# Point mutations in a minibinder against the Wolbachia Lon proteolytic domain

The target is the proteolytic domain of Lon, an ATP-dependent protease, from Wolbachia pipientis subsp. Culex pipiens. The site is a group of helices and adjoining loops, engaged here by an 88-residue helical minibinder.

Target sequence: ESLVGIVTGLAYTETGGDILMIESVLIPGKGEIKYTGKLGEVMQESIKAAYSYVRSNCLFFGIKPEKFQNNDIHLHVPEGAVPKDGPSAGSAVCTSIVSLMTNIPVNKSVAMTGEVTLRGRVLAIGGLREKLLAALRGSIKTVIIPSENEKDMQEIPANIKEEINVIFAENIDEVIKVALMH

Starting binder sequence: MDEEEYLLRPLFFQIGNLAGGDVEEAKEAIRAVAEALEGELKEFAEFLVTLNEGERREFAEVYVSSKTFREEARRIRELFREVRRRRR

Computed backbone of the complex, before any changes:
């Protein structure tokens, strides 16, 4: 079911690609972000960067600064037995936070992968084939990837391309546009 | 990214919020952006806060279905002119 703050990301690890679920909730507080799920150092840094980006651009997204000032966000990645690291969950984290702060559900049939800079650019990722295979196994219908990975689609088997609608994005607002249930 | 695109992207994002989120919060966000705009961009922003539910849906469908900013801007401009014509 499409829910607020719950985003499907894609991971690539030594054992292949996998679905990465990201959940976030608001907690009355003082403007902090907290995270759990046995996250590696790179992913922790990526979460902090995504939070700072959305907060610093809150007016772009239609979010009042006071909503950040008066609440903490707790972000959780379930299934703690699977190692979770790397920067490519940045787009999913940004989308989770924006969904949460606008109270607009995330489309359950959409997954995404991408590293997000403090300027909101979506940077190329690795493991595209494995990530798309994971999406296919998870019955995901649409996957949003960085535009700079378009060249890597040449290596993707036709059966994957026939089953998954792949959308390219350069900026995080383009990812969120596709992902949120408007 | 040119200056017009930079100014329009937050307005286009609010089109999504108008349809999928809290309408009054989205209108408030649009008014805040409009304070820094002039001319036709300001007129467009002020027009967006006047949309009824059906019109918000029409704009949101164009916003969501457009694949590039150029296509999005063109189609939104066309719809803006069409809706204004209906109201005359």
């Amino acid at each position: 079911e499409s829910l607020v703050g719950i985003v499907t990301g894609l991971a690539y690890t030594e054992t292949g690609g996998d679905i990465l679920m990201i959940e976030s909730v608001l907690i009355p507080g003082k403007g902090e972000i907290k995270y759990t799920g046995k996250l590696g150092e790179v992913m922790q840094e990526s979460i902090k960067a995504a939070y700072s980006y959305v907060r610093s651009n809150c007016l772009f997204f239609g979010i009042k600064p006071e909503k950040f000032q008066n609440n903490d966000i707790h972000l959780h990645v379930p299934e703690g037995a699977v190692p979770k690291d790397g920067p490519s969950a940045g787009s999913a984290v940004c989308t989770s936070i924006v969904s949460l702060m606008t109270n607009i559900p995330v489309n359950k049939s959409v997954a995404m992968t991408g590293e997000v800079t403090l300027r909101g650019r979506v940077l190329a990722i690795g493991g595209l084939r494995e990530k798309l295979l994971a999406a296919l196994r998870g019955s995901i219908k649409t996957v949003i990837i960085p535009s700079e990975n378009e060249k890597d689609m040449q290596e993707i088997p036709a059966n994957i391309k026939e089953e998954i609608n792949v959308i390219f994005a350069e900026n995080i607002d383009e990812v969120i546009k596709v992902a949120l249930m408007h | 990214m040119d200056e017009e695109e930079y100014l329009l992207r937050p307005l286009f994002f609010q089109i999504g919020n108008l349809a999928g989120g809290d309408v009054e919060e989205a209108k408030e966000a649009i008014r805040a952006v409009a304070e820094a705009l002039e001319g036709e961009l300001k007129e467009f922003a002020e027009f967006l806060v006047t949309l009824n539910e059906g019109e918000r849906r029409e704009f949101a469908e164009v916003y969501v279905s457009s694949k590039t900013f150029r296509e999005e801007a063109r189609r939104i401009r066309e719809l803006f002119r069409e809706v204004r014509r209906r109201r005359r």

The target presents a hydrophobic patch (Phe60, Phe61, Ile176), acidic residues (Asp173, Glu174) and basic ones (Lys64, Lys177). All structures and binding changes are computed predictions, not measurements. Each step is compared with the baseline, the best design up to that point.

## 1. F13E

Binder Phe13, in helix 1, rests against target Phe60, Phe61 and Ile176. Glutamate here is predicted to impair binding severely and is not kept. The variant cannot be placed reliably on the target, probably because it trades aromatic packing for a charge that is costly to bury.

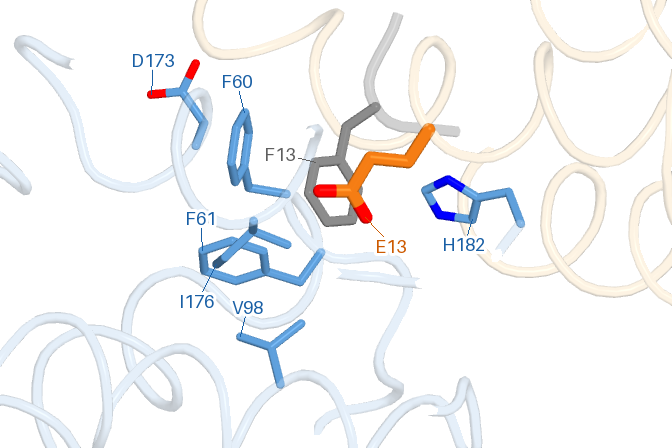
F13E, with the old side chain in gray, the new one in orange and target residues, including Phe60, Phe61 and Ile176, in blue. Each close-up shows one of several predicted models, with close polar atoms joined by dashes; the text follows the consensus of the predictions, so the two can differ.

## 2. R9P

Arg9, in binder helix 1, contacts target Phe60 and forms salt bridges with target Asp173 and Glu174. The proline variant is predicted to bind far worse, so arginine stays. No dependable complex emerges. Proline cannot form salt bridges and, lacking a backbone NH, may also distort the helix.

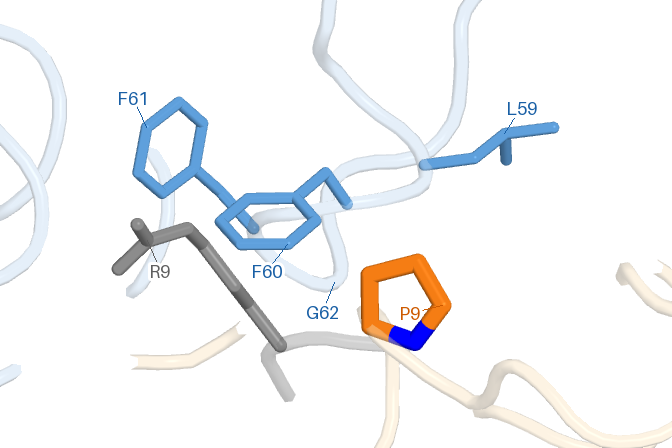
R9P near target Leu59, Phe60, Phe61 and Gly62, with the old binder overlaid on the new pose.

## 3. R9E

This mutation reverses the charge of binder Arg9, the partner of target Asp173 and Glu174. It is predicted to impair binding greatly and is discarded. The binder's placement again becomes uncertain. Glutamate suits helices well, so lost salt bridges and repulsion from the acidic pair are likelier causes than a disturbed backbone.

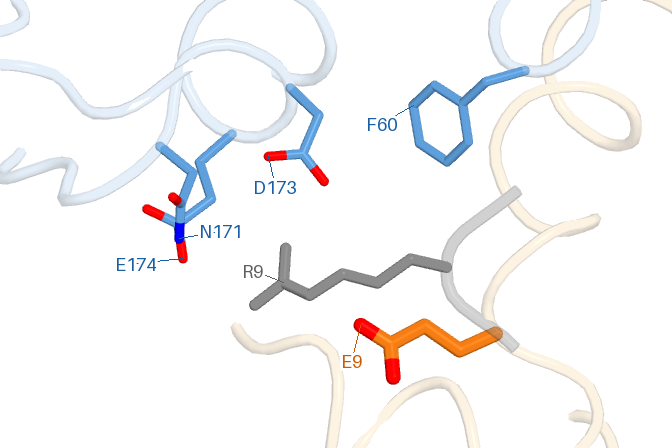
R9E with target Phe60, Asn171, Asp173 and Glu174.

## 4. V64L

Val64, in binder helix 4, lies against target His182. Leucine leaves predicted binding essentially unchanged, and the baseline stands. The longer side chain makes the same contact, suggesting that either aliphatic residue serves.

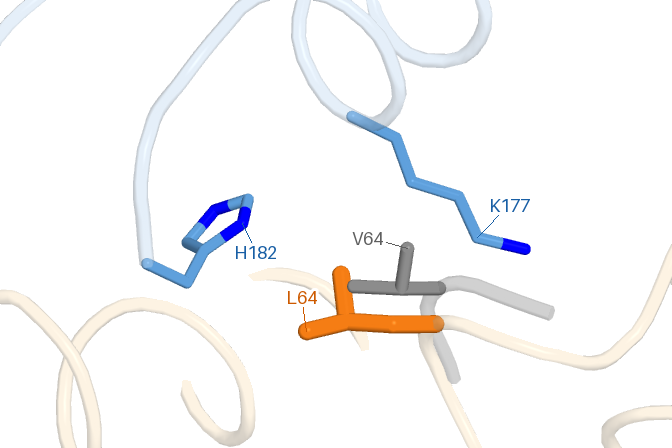
V64L with target Lys177 and His182.

## 5. G20I

Gly20, in binder helix 1, grazes target Ile104, Met181 and His182. With isoleucine, the design is predicted to bind much worse, and glycine is retained. The variant has no well-defined bound position. A bulky, branched side chain probably does not fit where the helix passes the target, even though it is hydrophobic like the nearby isoleucine and methionine.

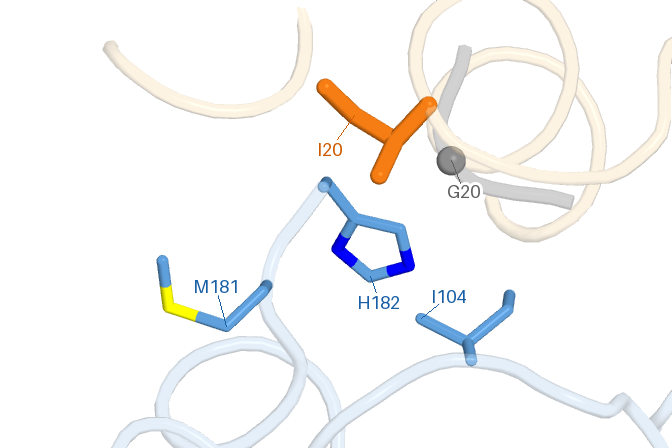
G20I with target Ile104, Met181 and His182.

## 6. R57K

Binder Arg57, in helix 4, makes no consistent contact with the target. The lysine variant is predicted to bind about as well and is not adopted. Lysine also stays off the target and, being long and positive, plausibly fills the same role.

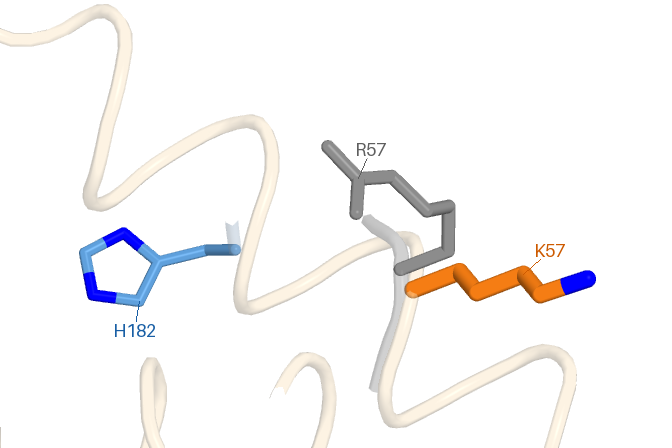
R57K with target His182.

## 7. F80W

Phe80 sits in binder helix 5, away from the interface. Tryptophan has little effect on predicted binding, leaving the baseline in place. The larger ring does not reach the target either, which probably explains the result.

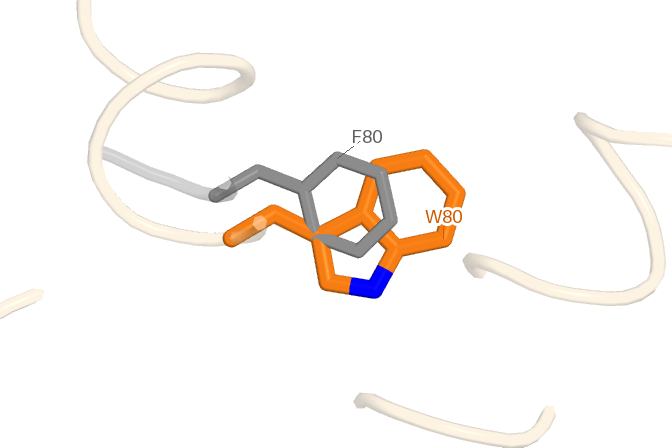
F80W, with no target residue close enough to show.

## 8. R57N

Binder Arg57, which has no regular partner on the target, now becomes asparagine. The mutation is predicted to impair binding and is dropped. Asparagine has no such partner either, so contacts do not explain the loss. Since lysine is tolerated, the position may benefit from positive charge or from a residue that favors helices more than asparagine does.

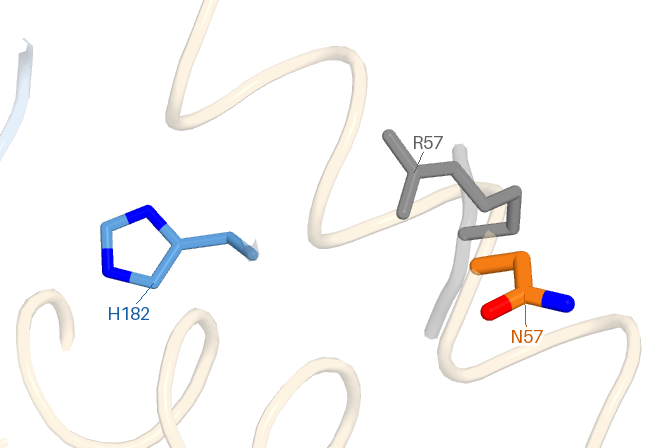
R57N with target His182.

## 9. G16S

Gly16, in binder helix 1, lightly contacts target His182. Serine is predicted to impair binding sharply and is not carried forward. It brushes target Ile104 instead, a shift too small to explain the loss alone. Even a small side chain may disturb how the helix seats, as suspected one turn away at binder Gly20.

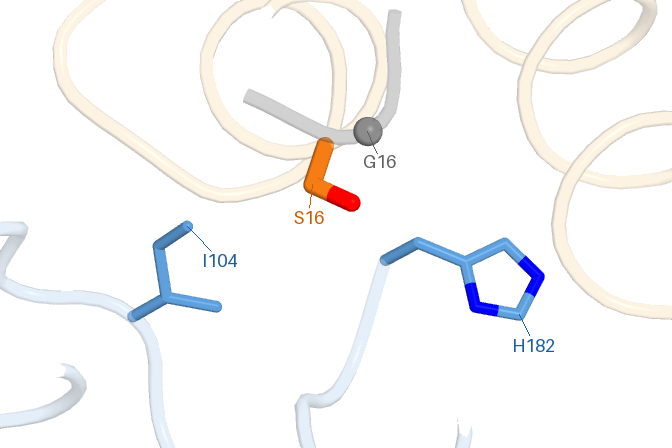
G16S with target Ile104 and His182.

## 10. P10T

Pro10, in binder helix 1, leans on target Phe60. The threonine variant is predicted to bind better and becomes the baseline. Thr10 keeps that contact, while binder Tyr6 gains a hydrogen bond to target Asn57 and packing against target Phe60. Replacing proline restores a backbone NH, which may regularize the helix and bring Tyr6, one turn earlier, onto the target.

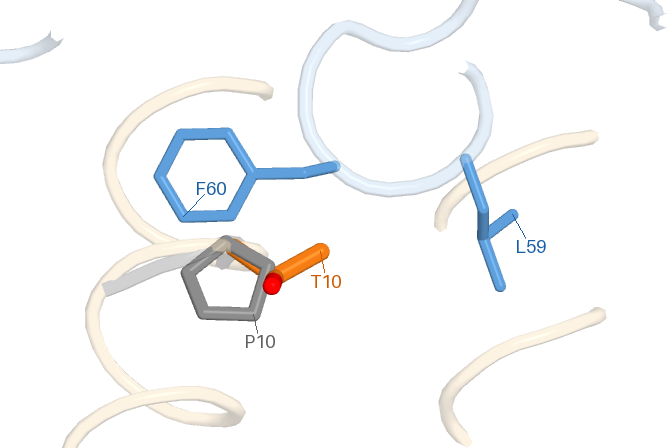
P10T with target Leu59 and Phe60.

## 11. D22H

Binder Asp22, in the loop after helix 1, has no lasting target contact. Histidine is predicted to improve binding and joins P10T in the baseline. His22 hydrogen-bonds to the backbone of target Gly62 and Thr102 and nestles against target Thr102 and Ile104. Elsewhere, binder Phe13 gains contact with target Val98, and binder Ala19 meets target His182 as binder Val64 leaves it. The imidazole ring probably suits this spot because it offers both hydrogen bonding and a flat packing surface.

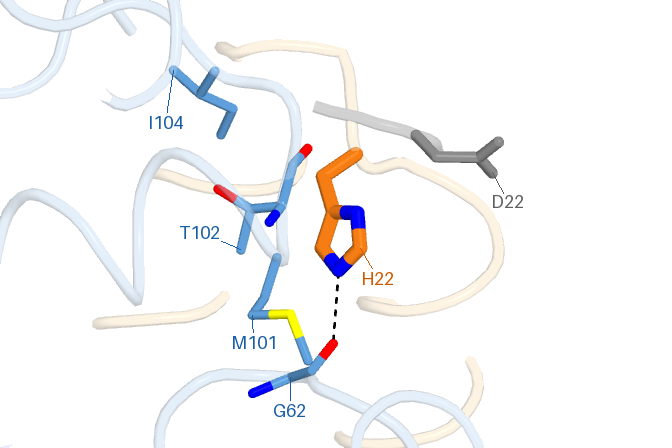
D22H with target Gly62, Met101, Thr102 and Ile104.

## 12. E25G

Glu25, in binder helix 2, only skims target Gly62. Predicted binding with glycine is comparable to the baseline, which keeps glutamate. The marginal contact persists, and binder Glu28 adds packing against target Lys64. The Glu25 side chain appears to contribute little.

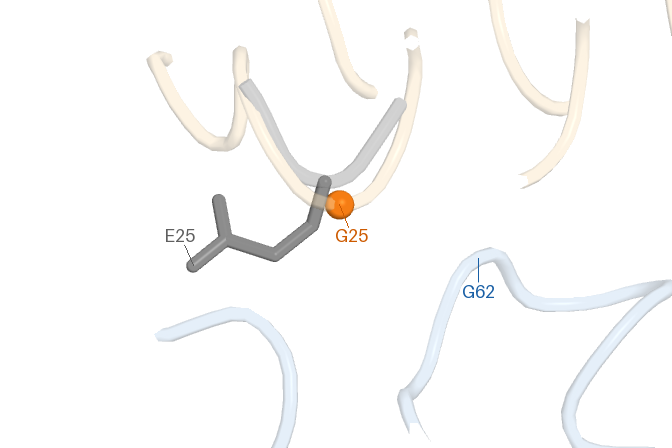
E25G with target Gly62.

## 13. L41T

Leu41, in binder helix 3, does not engage the target. Threonine is predicted neither to improve nor to impair binding appreciably and is not kept. It too remains outside the interface. Binder Glu25 gains a contact with target Lys64, apparently of little consequence.

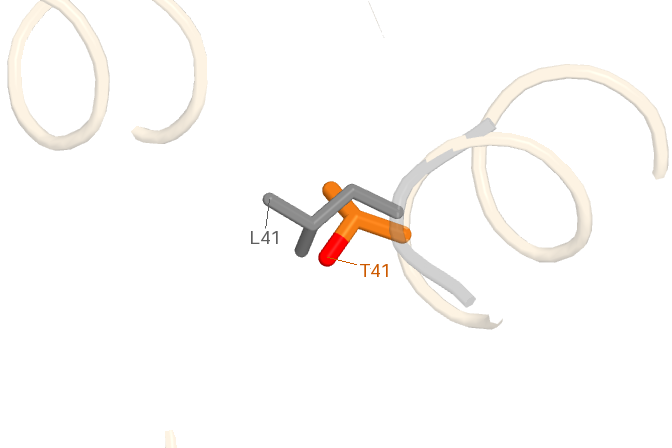
L41T, with no target residue near enough to draw.

## 14. A36M

Ala36, in binder helix 2, lacks a stable target contact. The methionine variant is predicted to bind much like the baseline and is set aside. Met36 just reaches target Leu59, against which binder Val33 now also rests. These additions may be too peripheral to matter.

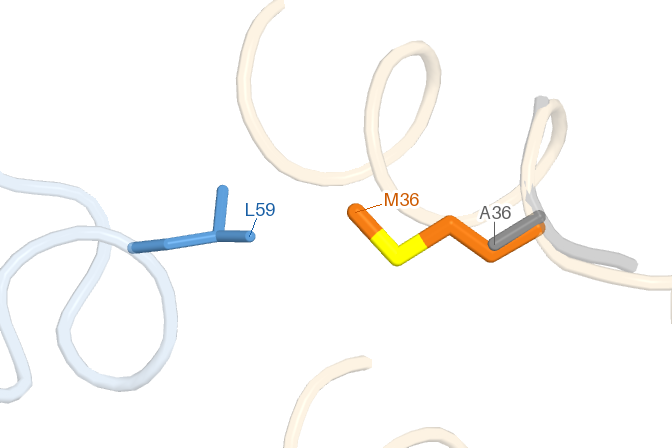
A36M with target Leu59.

## 15. R81F

Binder Arg81, in helix 5, lies clear of the target. Phenylalanine makes no appreciable difference to predicted binding, so the baseline is retained. The ring finds no partner on the target, presumably because the position is too distant.

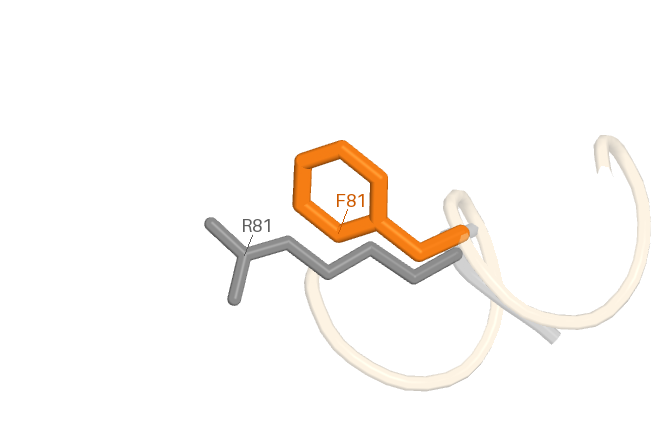
R81F, with no target residue close enough to appear.

## Final design and target preferences

The best design carries P10T and D22H. It is predicted to bind far better than the starting binder, with a confidently modelled interface.

Final binder sequence: MDEEEYLLRTLFFQIGNLAGGHVEEAKEAIRAVAEALEGELKEFAEFLVTLNEGERREFAEVYVSSKTFREEARRIRELFREVRRRRR

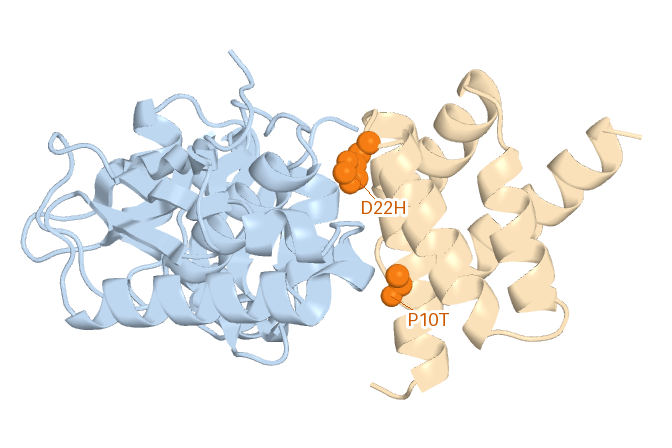
The final complex, with the target in pale blue, the binder in pale orange and the mutated binder side chains, Thr10 and His22, as orange spheres.

The predictions favor an interface carried by binder helix 1. Aromatic Phe13 covers target Phe60, Phe61, Val98 and Ile176, and positive Arg9 pairs with target Asp173. Threonine is preferred over proline at binder position 10, with Tyr6 then reaching target Asn57 and Phe60. In the following binder loop, histidine at position 22 extends the interface to target Gly62, Thr102 and Ile104.

Several polar contacts accompany these but are untested by mutation. Binder Gln14 and Asn17 hydrogen-bond to the backbone of target Phe60 and Phe61, respectively. Binder Glu28 pairs with target Lys64, while binder Glu72 and the backbone of binder Tyr63 and Ser66 hold target Lys177.

On the binder, the predictions disfavor glutamate at positions 9 and 13, proline at 9, asparagine at 57, and the side chains tried in place of Gly16 and Gly20. The mutations at 25, 36, 41, 64, 80 and 81 offer no clear gain. What the predictions favor is a closely seated helix that keeps its glycines, with an aromatic residue on the hydrophobic patch, a positive charge by the acidic residues and a loop residue that both packs and hydrogen-bonds.